# Mutating a helical minibinder against a nucleotidyltransferase domain-containing protein

A cysteine, flanked on its helix by two tyrosines, was the most distinctive residue of the site studied here. The target was a nucleotidyltransferase domain-containing protein from Planctomycetota, possibly a single domain of it, and the binder was an 82-residue minibinder. All structures and binding outcomes described here came from computation, not experiment.

Target sequence: MVRALYTQDMQTFDRTTPDTVSGPQGPKPVDRQQLAAVLEPIASIDFATVFGSAAEGIVRADSDLDVAVWLANGSAGNGDLLVDIVGRIEEAFAVTCDLTVLNTAGIVLRHEALKGRILFVRPGREESFSDFYARTCADYEDLMAWRTRQLAYRGYGCPSTVS

Starting binder: MSSEEIYREIQKYLALRAIRLQQETDDPKLNKLISAVYISLFAFILKSLDVDPEETFEGVVEFVEAFDEFLSENAGYKPPKN

The two are predicted to dock like this:
Amino acid sequence: MVRALYTQDMQTFDRTTPDTVSGPQGPKPVDRQQLAAVLEPIASIDFATVFGSAAEGIVRADSDLDVAVWLANGSAGNGDLLVDIVGRIEEAFAVTCDLTVLNTAGIVLRHEALKGRILFVRPGREESFSDFYARTCADYEDLMAWRTRQLAYRGYGCPSTVS
Amino acid sequence: MSSEEIYREIQKYLALRAIRLQQETDDPKLNKLISAVYISLFAFILKSLDVDPEETFEGVVEFVEAFDEFLSENAGYKPPKN
Repeated sequence: MVRALYTQDMQTFDRTTPDTVSGPQGPKPVDRQQLAAVLEPIASIDFATVFGSAAEGIVRADSDLDVAVWLANGSAGNGDLLVDIVGRIEEAFAVTCDLTVLNTAGIVLRHEALKGRILFVRPGREESFSDFYARTCADYEDLMAWRTRQLAYRGYGCPSTVS
Repeated sequence: MSSEEIYREIQKYLALRAIRLQQETDDPKLNKLISAVYISLFAFILKSLDVDPEETFEGVVEFVEAFDEFLSENAGYKPPKN
């Protein structure tokens, strides 16, 4: 019963083993440990997360796998590296990967990655992650405070419009 | 230790705990709760820049210990200490 077809997915409410369609041609579940194992050999990645629907379990065949990475110094602009990362993930799991490079991502997207699940933090790079965490929280709070002030004052642009 | 160094230690403490807690559980609801709490703690620290950093650190540790007890009592989970 636990590994039944579509109807059983609707009837189970726990984190049981991801269902597989009979035979090897069905959708592949994306195990976070397996995904980490795909990415860990890429030395340029200091840490990685999954976010969005993938952070909650199984990525459906019709959904993108949202992966975020923090790249070591000087690697964030390396398009060949990014293509390689995406290629490895898509080959391993037969899913479409939506890769976010946190080094250059905007505040909202960085915050979404923080709400996700950590795939790994490379040993010796823990301070890279803690710096990212702290900076993202700071920047997001500044953005939300600015938005709250704009909404509260209706029609005010920036403070200079008062003078 | 300077105020800036103390704030850096608080941030490091919280980030490392968040990493360990998220890696040690697979329950998505529990992981969402842990993430929300720790993101809120980071935001609280950043808003408390004018407060004595050592007093702020003590308050953070007290809150984290209370949250660990909450997790133990309500989720059967014993978070690691850093």

Each round mutated the current lead, meaning the best design up to that point. The first lead was the starting binder, which could not be placed reliably on the target.

## Round 1: Q11→E/L16→M/K47→N

Q11→E/L16→M/K47→N gave a predicted loss, and the starting binder was retained. The mutations made the binder's first two helices more negative, but neither design had a dependable pose, so contacts could not explain the result.

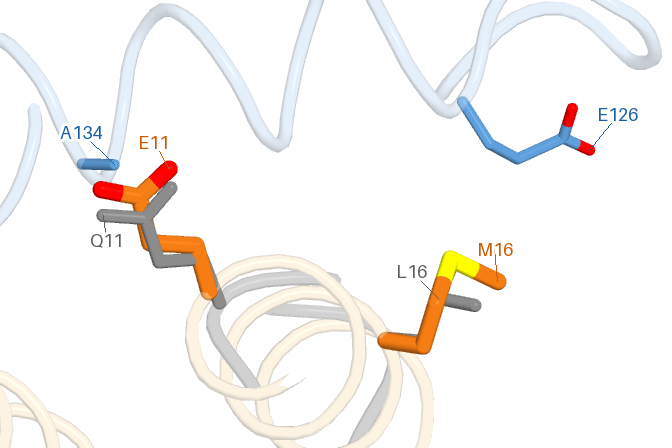
Q11→E and L16→M near target E126 and A134, with old side chains in gray, new ones in orange and target residues in blue. Only one of the repeated predictions is pictured each time, with dashes for its possible hydrogen bonds; a bond that most other predictions lack is treated as absent in the text.

## Round 2: S35→N/N74→E

S35→N/N74→E was expected to help, and the variant became the current lead. The binder now adopted a defined pose, in which N35 on helix 2 lay against target K115 and hydrogen-bonded to the backbone of target K115 and G116. Binder E74, on helix 3, made no lasting contact. Asparagine's amide probably reached backbone groups that the shorter serine could not, although neither mutation was tested alone.

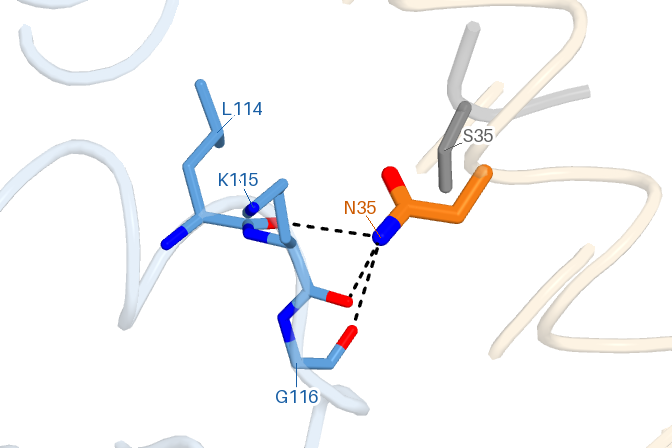
S35→N beside target L114, K115 and G116.

## Round 3: I39→M/A66→K

The predicted effect of I39→M/A66→K was neutral, so the lead stood. On binder helix 2, I39 had rested against target L114, K115 and Y133. Flexible methionine also reached target H111 and C137, but the hydrogen bond from its own backbone to Y133 disappeared, perhaps offsetting the wider packing. Binder position 66 stayed out of the interface.

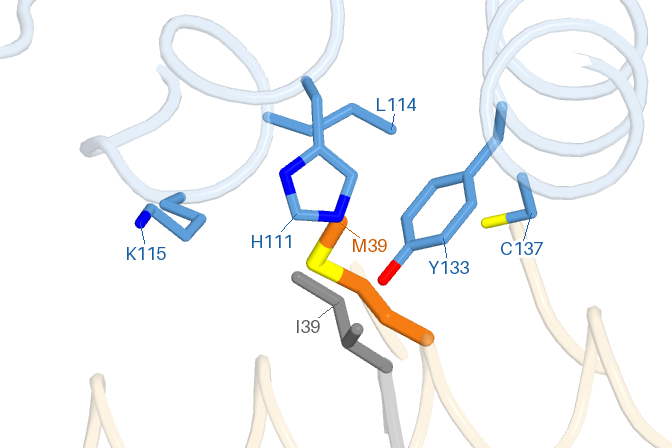
I39→M among target H111, L114, K115, Y133 and C137.

## Round 4: N35→S/F63→A

N35→S/F63→A was expected to hurt and was discarded. Without the asparagine that had bonded to the target backbone, the pose became uncertain again, even with binder E74 present. This supported a role for N35, though removing F63, which had no steady target contact, might also have weakened the binder's fold.

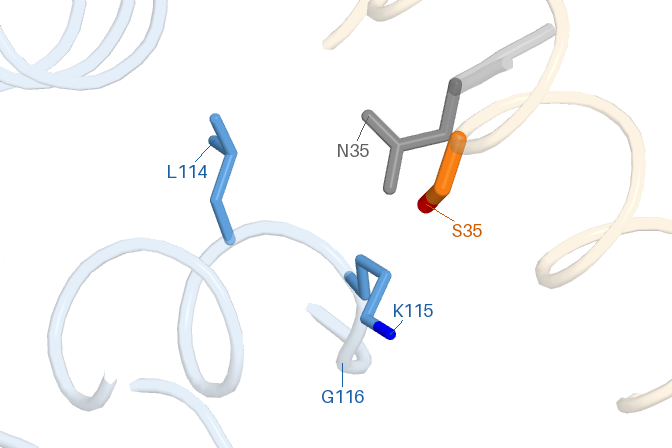
N35→S next to target L114, K115 and G116.

## Round 5: T25→V/L30→I/F67→L

T25→V/L30→I/F67→L brought a predicted gain and was carried forward. In the loop after binder helix 1, the backbone of position 25 switched its hydrogen bond from target R32 to R117. Binder positions 30 and 67 had no persistent target partner before or after. Binder K12 lost its salt bridge to target E127, and binder N35 its bond to the backbone of target K115, so the contacts did not readily account for the gain.

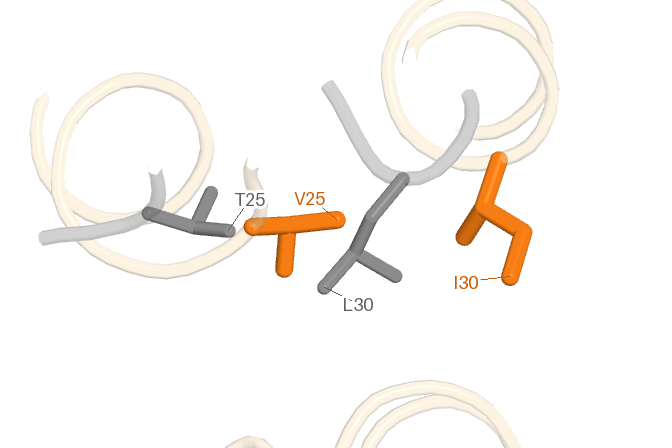
T25→V and L30→I, with no target residue near enough to be drawn.

## Round 6: A15→L/K32→N/L46→M

A large predicted loss followed A15→L/K32→N/L46→M, leaving the lead unchanged. The variant had no reliable pose. In the lead, binder A15 had fitted against target F129 and S130, binder K32 had formed a salt bridge with target E56, and binder L46 had touched target C137 and A138. Leucine may have been too bulky for alanine's space, and asparagine lacked the charge to pair with a glutamate, but the effects could not be separated.

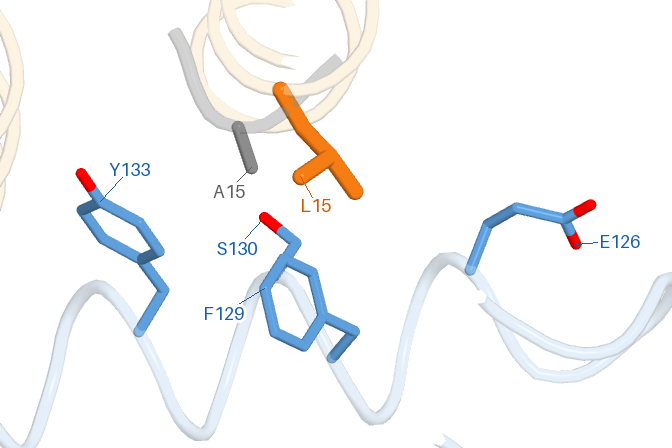
A15→L facing target E126, F129, S130 and Y133.

## Round 7: Q11→A/D26→E/Y38→F

For Q11→A/D26→E/Y38→F the predicted effect was negative, and none of the mutations was kept. Binder loop residue D26 had formed salt bridges with target R32 and R117, whereas E26 only grazed R117. Since the charge was conserved, the longer side chain may have misplaced the carboxylate. Binder position 11 still touched target A134. Additions, including a bond from the binder's F38 backbone to target Y133 and packing by binder K12 and L14, apparently did not compensate.

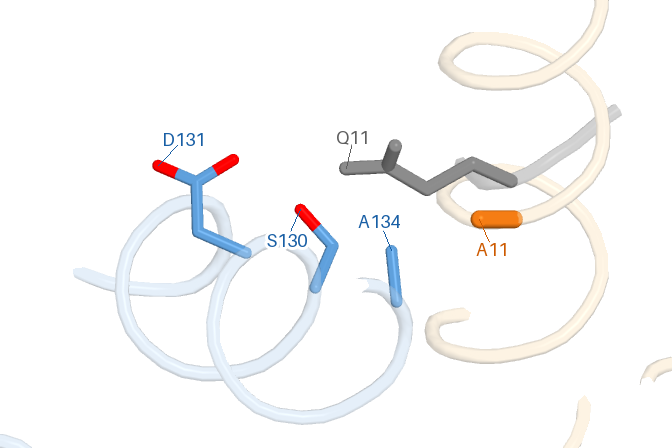
Q11→A near target S130, D131 and A134.

## Round 8: K12→L/A18→I/I39→F

K12→L/A18→I/I39→F had a positive predicted effect and supplied the next lead. Binder K12 had merely brushed target S130, while L12 lay along target E126 and E127 and bonded to S130 through its backbone. Binder position 18 stayed against target Y133.

As the pose shifted, binder position 39 traded target L114 and K115 for H111, C137 and Y140, whose rings and sulfur plausibly suited a phenyl group. Binder N35 regained its contacts with target K115 but lost a bond to the backbone of target L114. No single mutation could be credited.

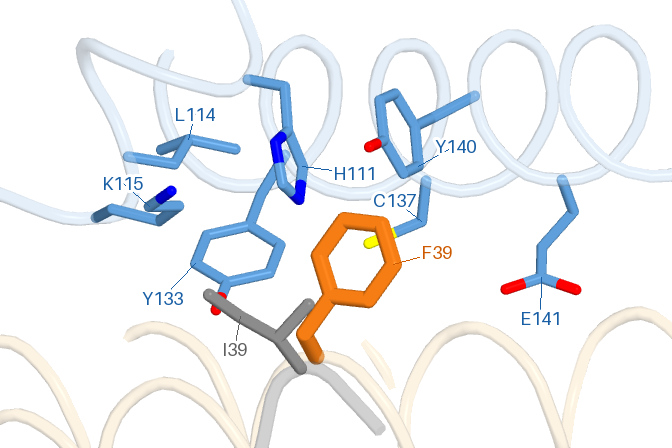
I39→F among target H111, L114, K115, Y133, C137 and Y140.

## Round 9: A15→T/Q22→D/F39→Q

A15→T/Q22→D/F39→Q was expected to hurt badly and was dropped. New polar contacts appeared: binder T15 bonded to target S130, binder D22 formed a salt bridge with target R117, and binder Q39 bonded to target H111. However, the pose moved, Q39 lacked the ring's packing against target H111 and Y140, and binder L12 and N35 lost bonds to target S130 and K115, respectively. The new bonds may not have repaid the cost of burying polar groups.

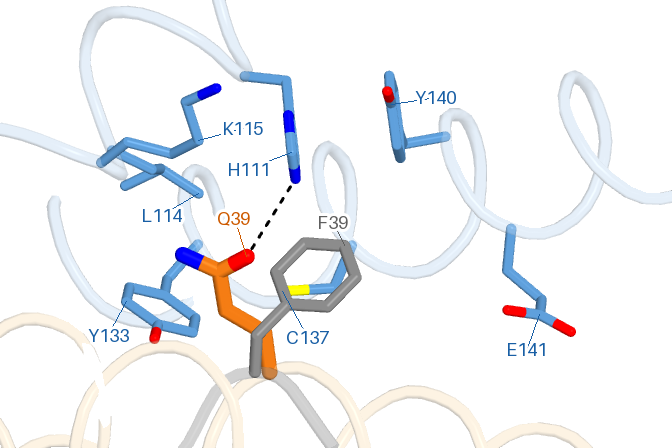
F39→Q with target H111, Y133, C137 and Y140 around it.

## Round 10: L12→K/D26→E/F39→I

L12→K/D26→E/F39→I produced a predicted loss, so the current lead remained. In a shifted pose, binder K12 only skimmed target S130, and binder I39 packed against target Y133 alone. Binder E26 kept the salt bridge to target R32 but not to R117, again suggesting that aspartate fitted better. Binder R8 also lost its salt bridge to target D131.

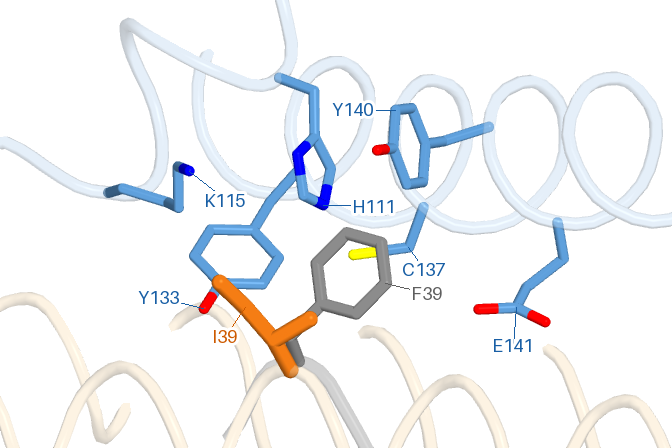
F39→I near target H111, Y133, C137 and Y140.

## Round 11: L16→M/I19→L/F42→K

The predicted effect of L16→M/I19→L/F42→K was strongly negative, and the variant was set aside. It could not be positioned with confidence. Previously, binder L16 had touched target E126, binder I19 had nestled against target I118, V121 and F129, and binder F42 had covered target Y133, A134 and C137. Putting a charged lysine on that last, largely nonpolar patch seemed the likeliest cause, though the milder substitutions could have contributed.

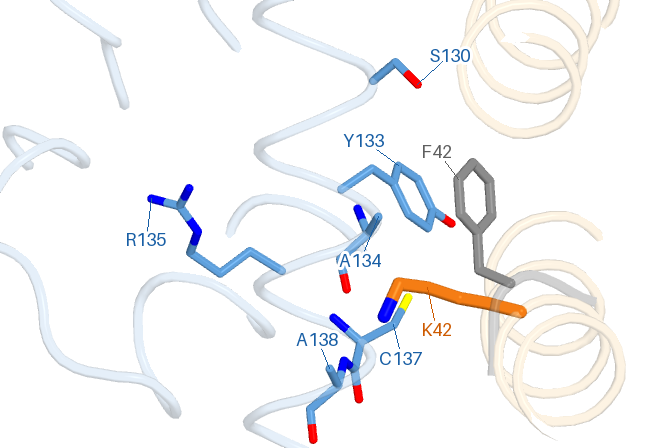
F42→K, with the variant laid onto the earlier design's pose, near target Y133, A134, C137 and A138.

## Round 12: Q11→M/V25→T/F39→I

Q11→M/V25→T/F39→I led to a large predicted loss and was not adopted. Binder positions 11 and 25 kept their contacts. Binder I39 met target L114, Y133 and C137 but no longer reached H111 or Y140. The pose shifted, and binder L46 parted from target C137. These modest changes did not fully explain the size of the loss.

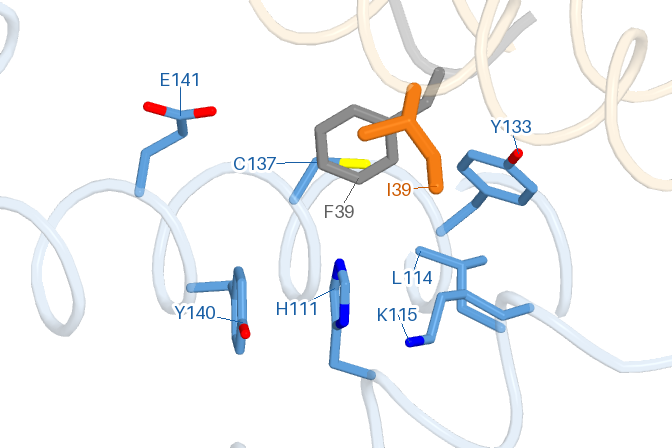
F39→I alongside target H111, L114, Y133, C137 and Y140.

## Round 13: A43→T/L46→Y/A66→I

A43→T/L46→Y/A66→I was expected to help, and all three mutations entered the lead. On binder helix 2, L46 had touched target C137 and A138. Y46 instead stretched across target A138, E141 and D142 and hydrogen-bonded to D142, so a ring tipped with a hydroxyl appeared to suit this acidic edge. The pose adjusted, bringing binder K47 against target E141. Binder position 43 stayed on that same glutamate, and position 66 still had no steady partner.

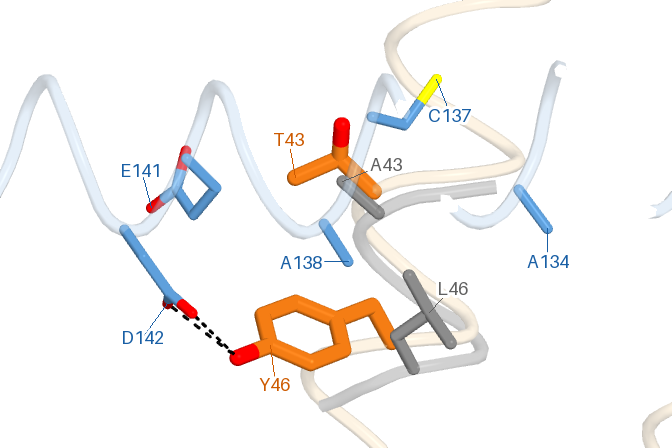
L46→Y and A43→T beside target C137, A138, E141 and D142.

## Round 14: Q11→F/F39→I/Y46→L

Q11→F/F39→I/Y46→L made little predicted difference, and the lead was kept. Binder F11 preserved glutamine's contacts with target S130 and A134. Binder I39 retreated to target L114 and Y133, binder L46 lacked the bond to target D142, and binder R8 lost its salt bridge to target D131. The contacts left the neutral result unexplained. Either the new ring compensated, or binder F39 and Y46 mattered less than earlier rounds had suggested.

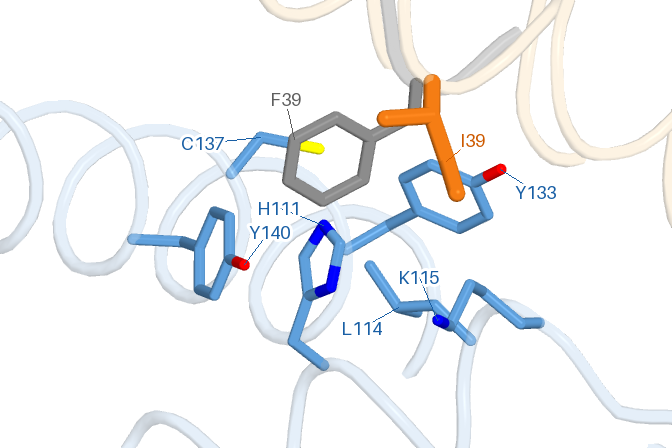
F39→I amid target H111, L114, Y133, C137 and Y140.

## Round 15: S40→G/V64→L

S40→G/V64→L was expected neither to help nor to hurt, and was not carried forward. These binder positions, on helices 2 and 3, made no stable target contact in either form, consistent with the unchanged outcome.

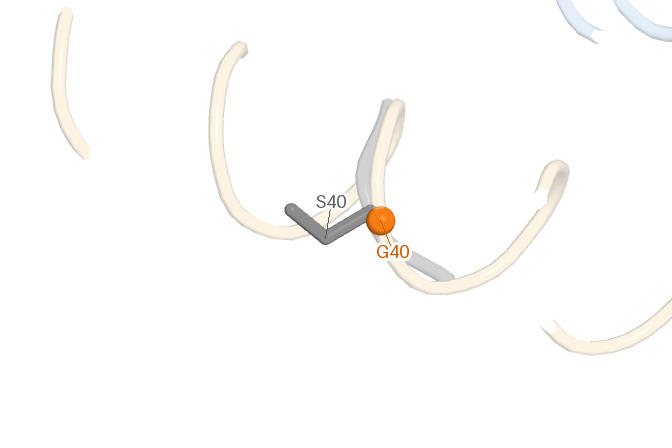
S40→G, with no target residue close enough to be shown.

## The final design

The best design overall came from round 13 and showed a large predicted gain over the start, with a confidently modelled interface. It carried K12→L/A18→I/T25→V/L30→I/S35→N/I39→F/A43→T/L46→Y/A66→I/F67→L/N74→E.

Final binder: MSSEEIYREIQLYLALRIIRLQQEVDDPKINKLINAVYFSLFTFIYKSLDVDPEETFEGVVEFVEILDEFLSEEAGYKPPKN

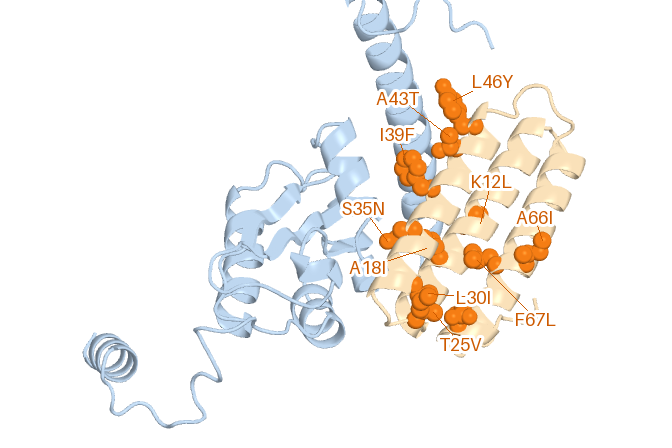
The whole final complex, with the target in pale blue, the binder in pale orange and side chains that differ from the start as orange spheres.

## What the target wanted from a binder

The predictions favored a nonpolar face built from binder helices 1 and 2. It placed a small A15 against target F129 and S130, aliphatic I18 and I19 over target Y133, V121 and F129, and aromatic F42 on target Y133, A134 and C137. Binder L12 and F39 belonged to the preferred combination, although isoleucine at position 39 was tolerated in one background.

Around that face, the predictions favored polar groups of suitable reach. Binder N35 bonded to the target backbone at K115 and G116, binder D26 paired with target R32 and R117, and binder Q22 and N31 also engaged R117. Binder R8, Y46 and K47 met the target's acidic D131, D142 and E141, respectively.

The predictions argued against larger residues at binder position 15, glutamate at 26, serine at 35, glutamine at 39 and lysine at 42. Extra polar contacts did not by themselves bring a predicted gain. Because mutations were always made in groups, each single-position preference remained an inference.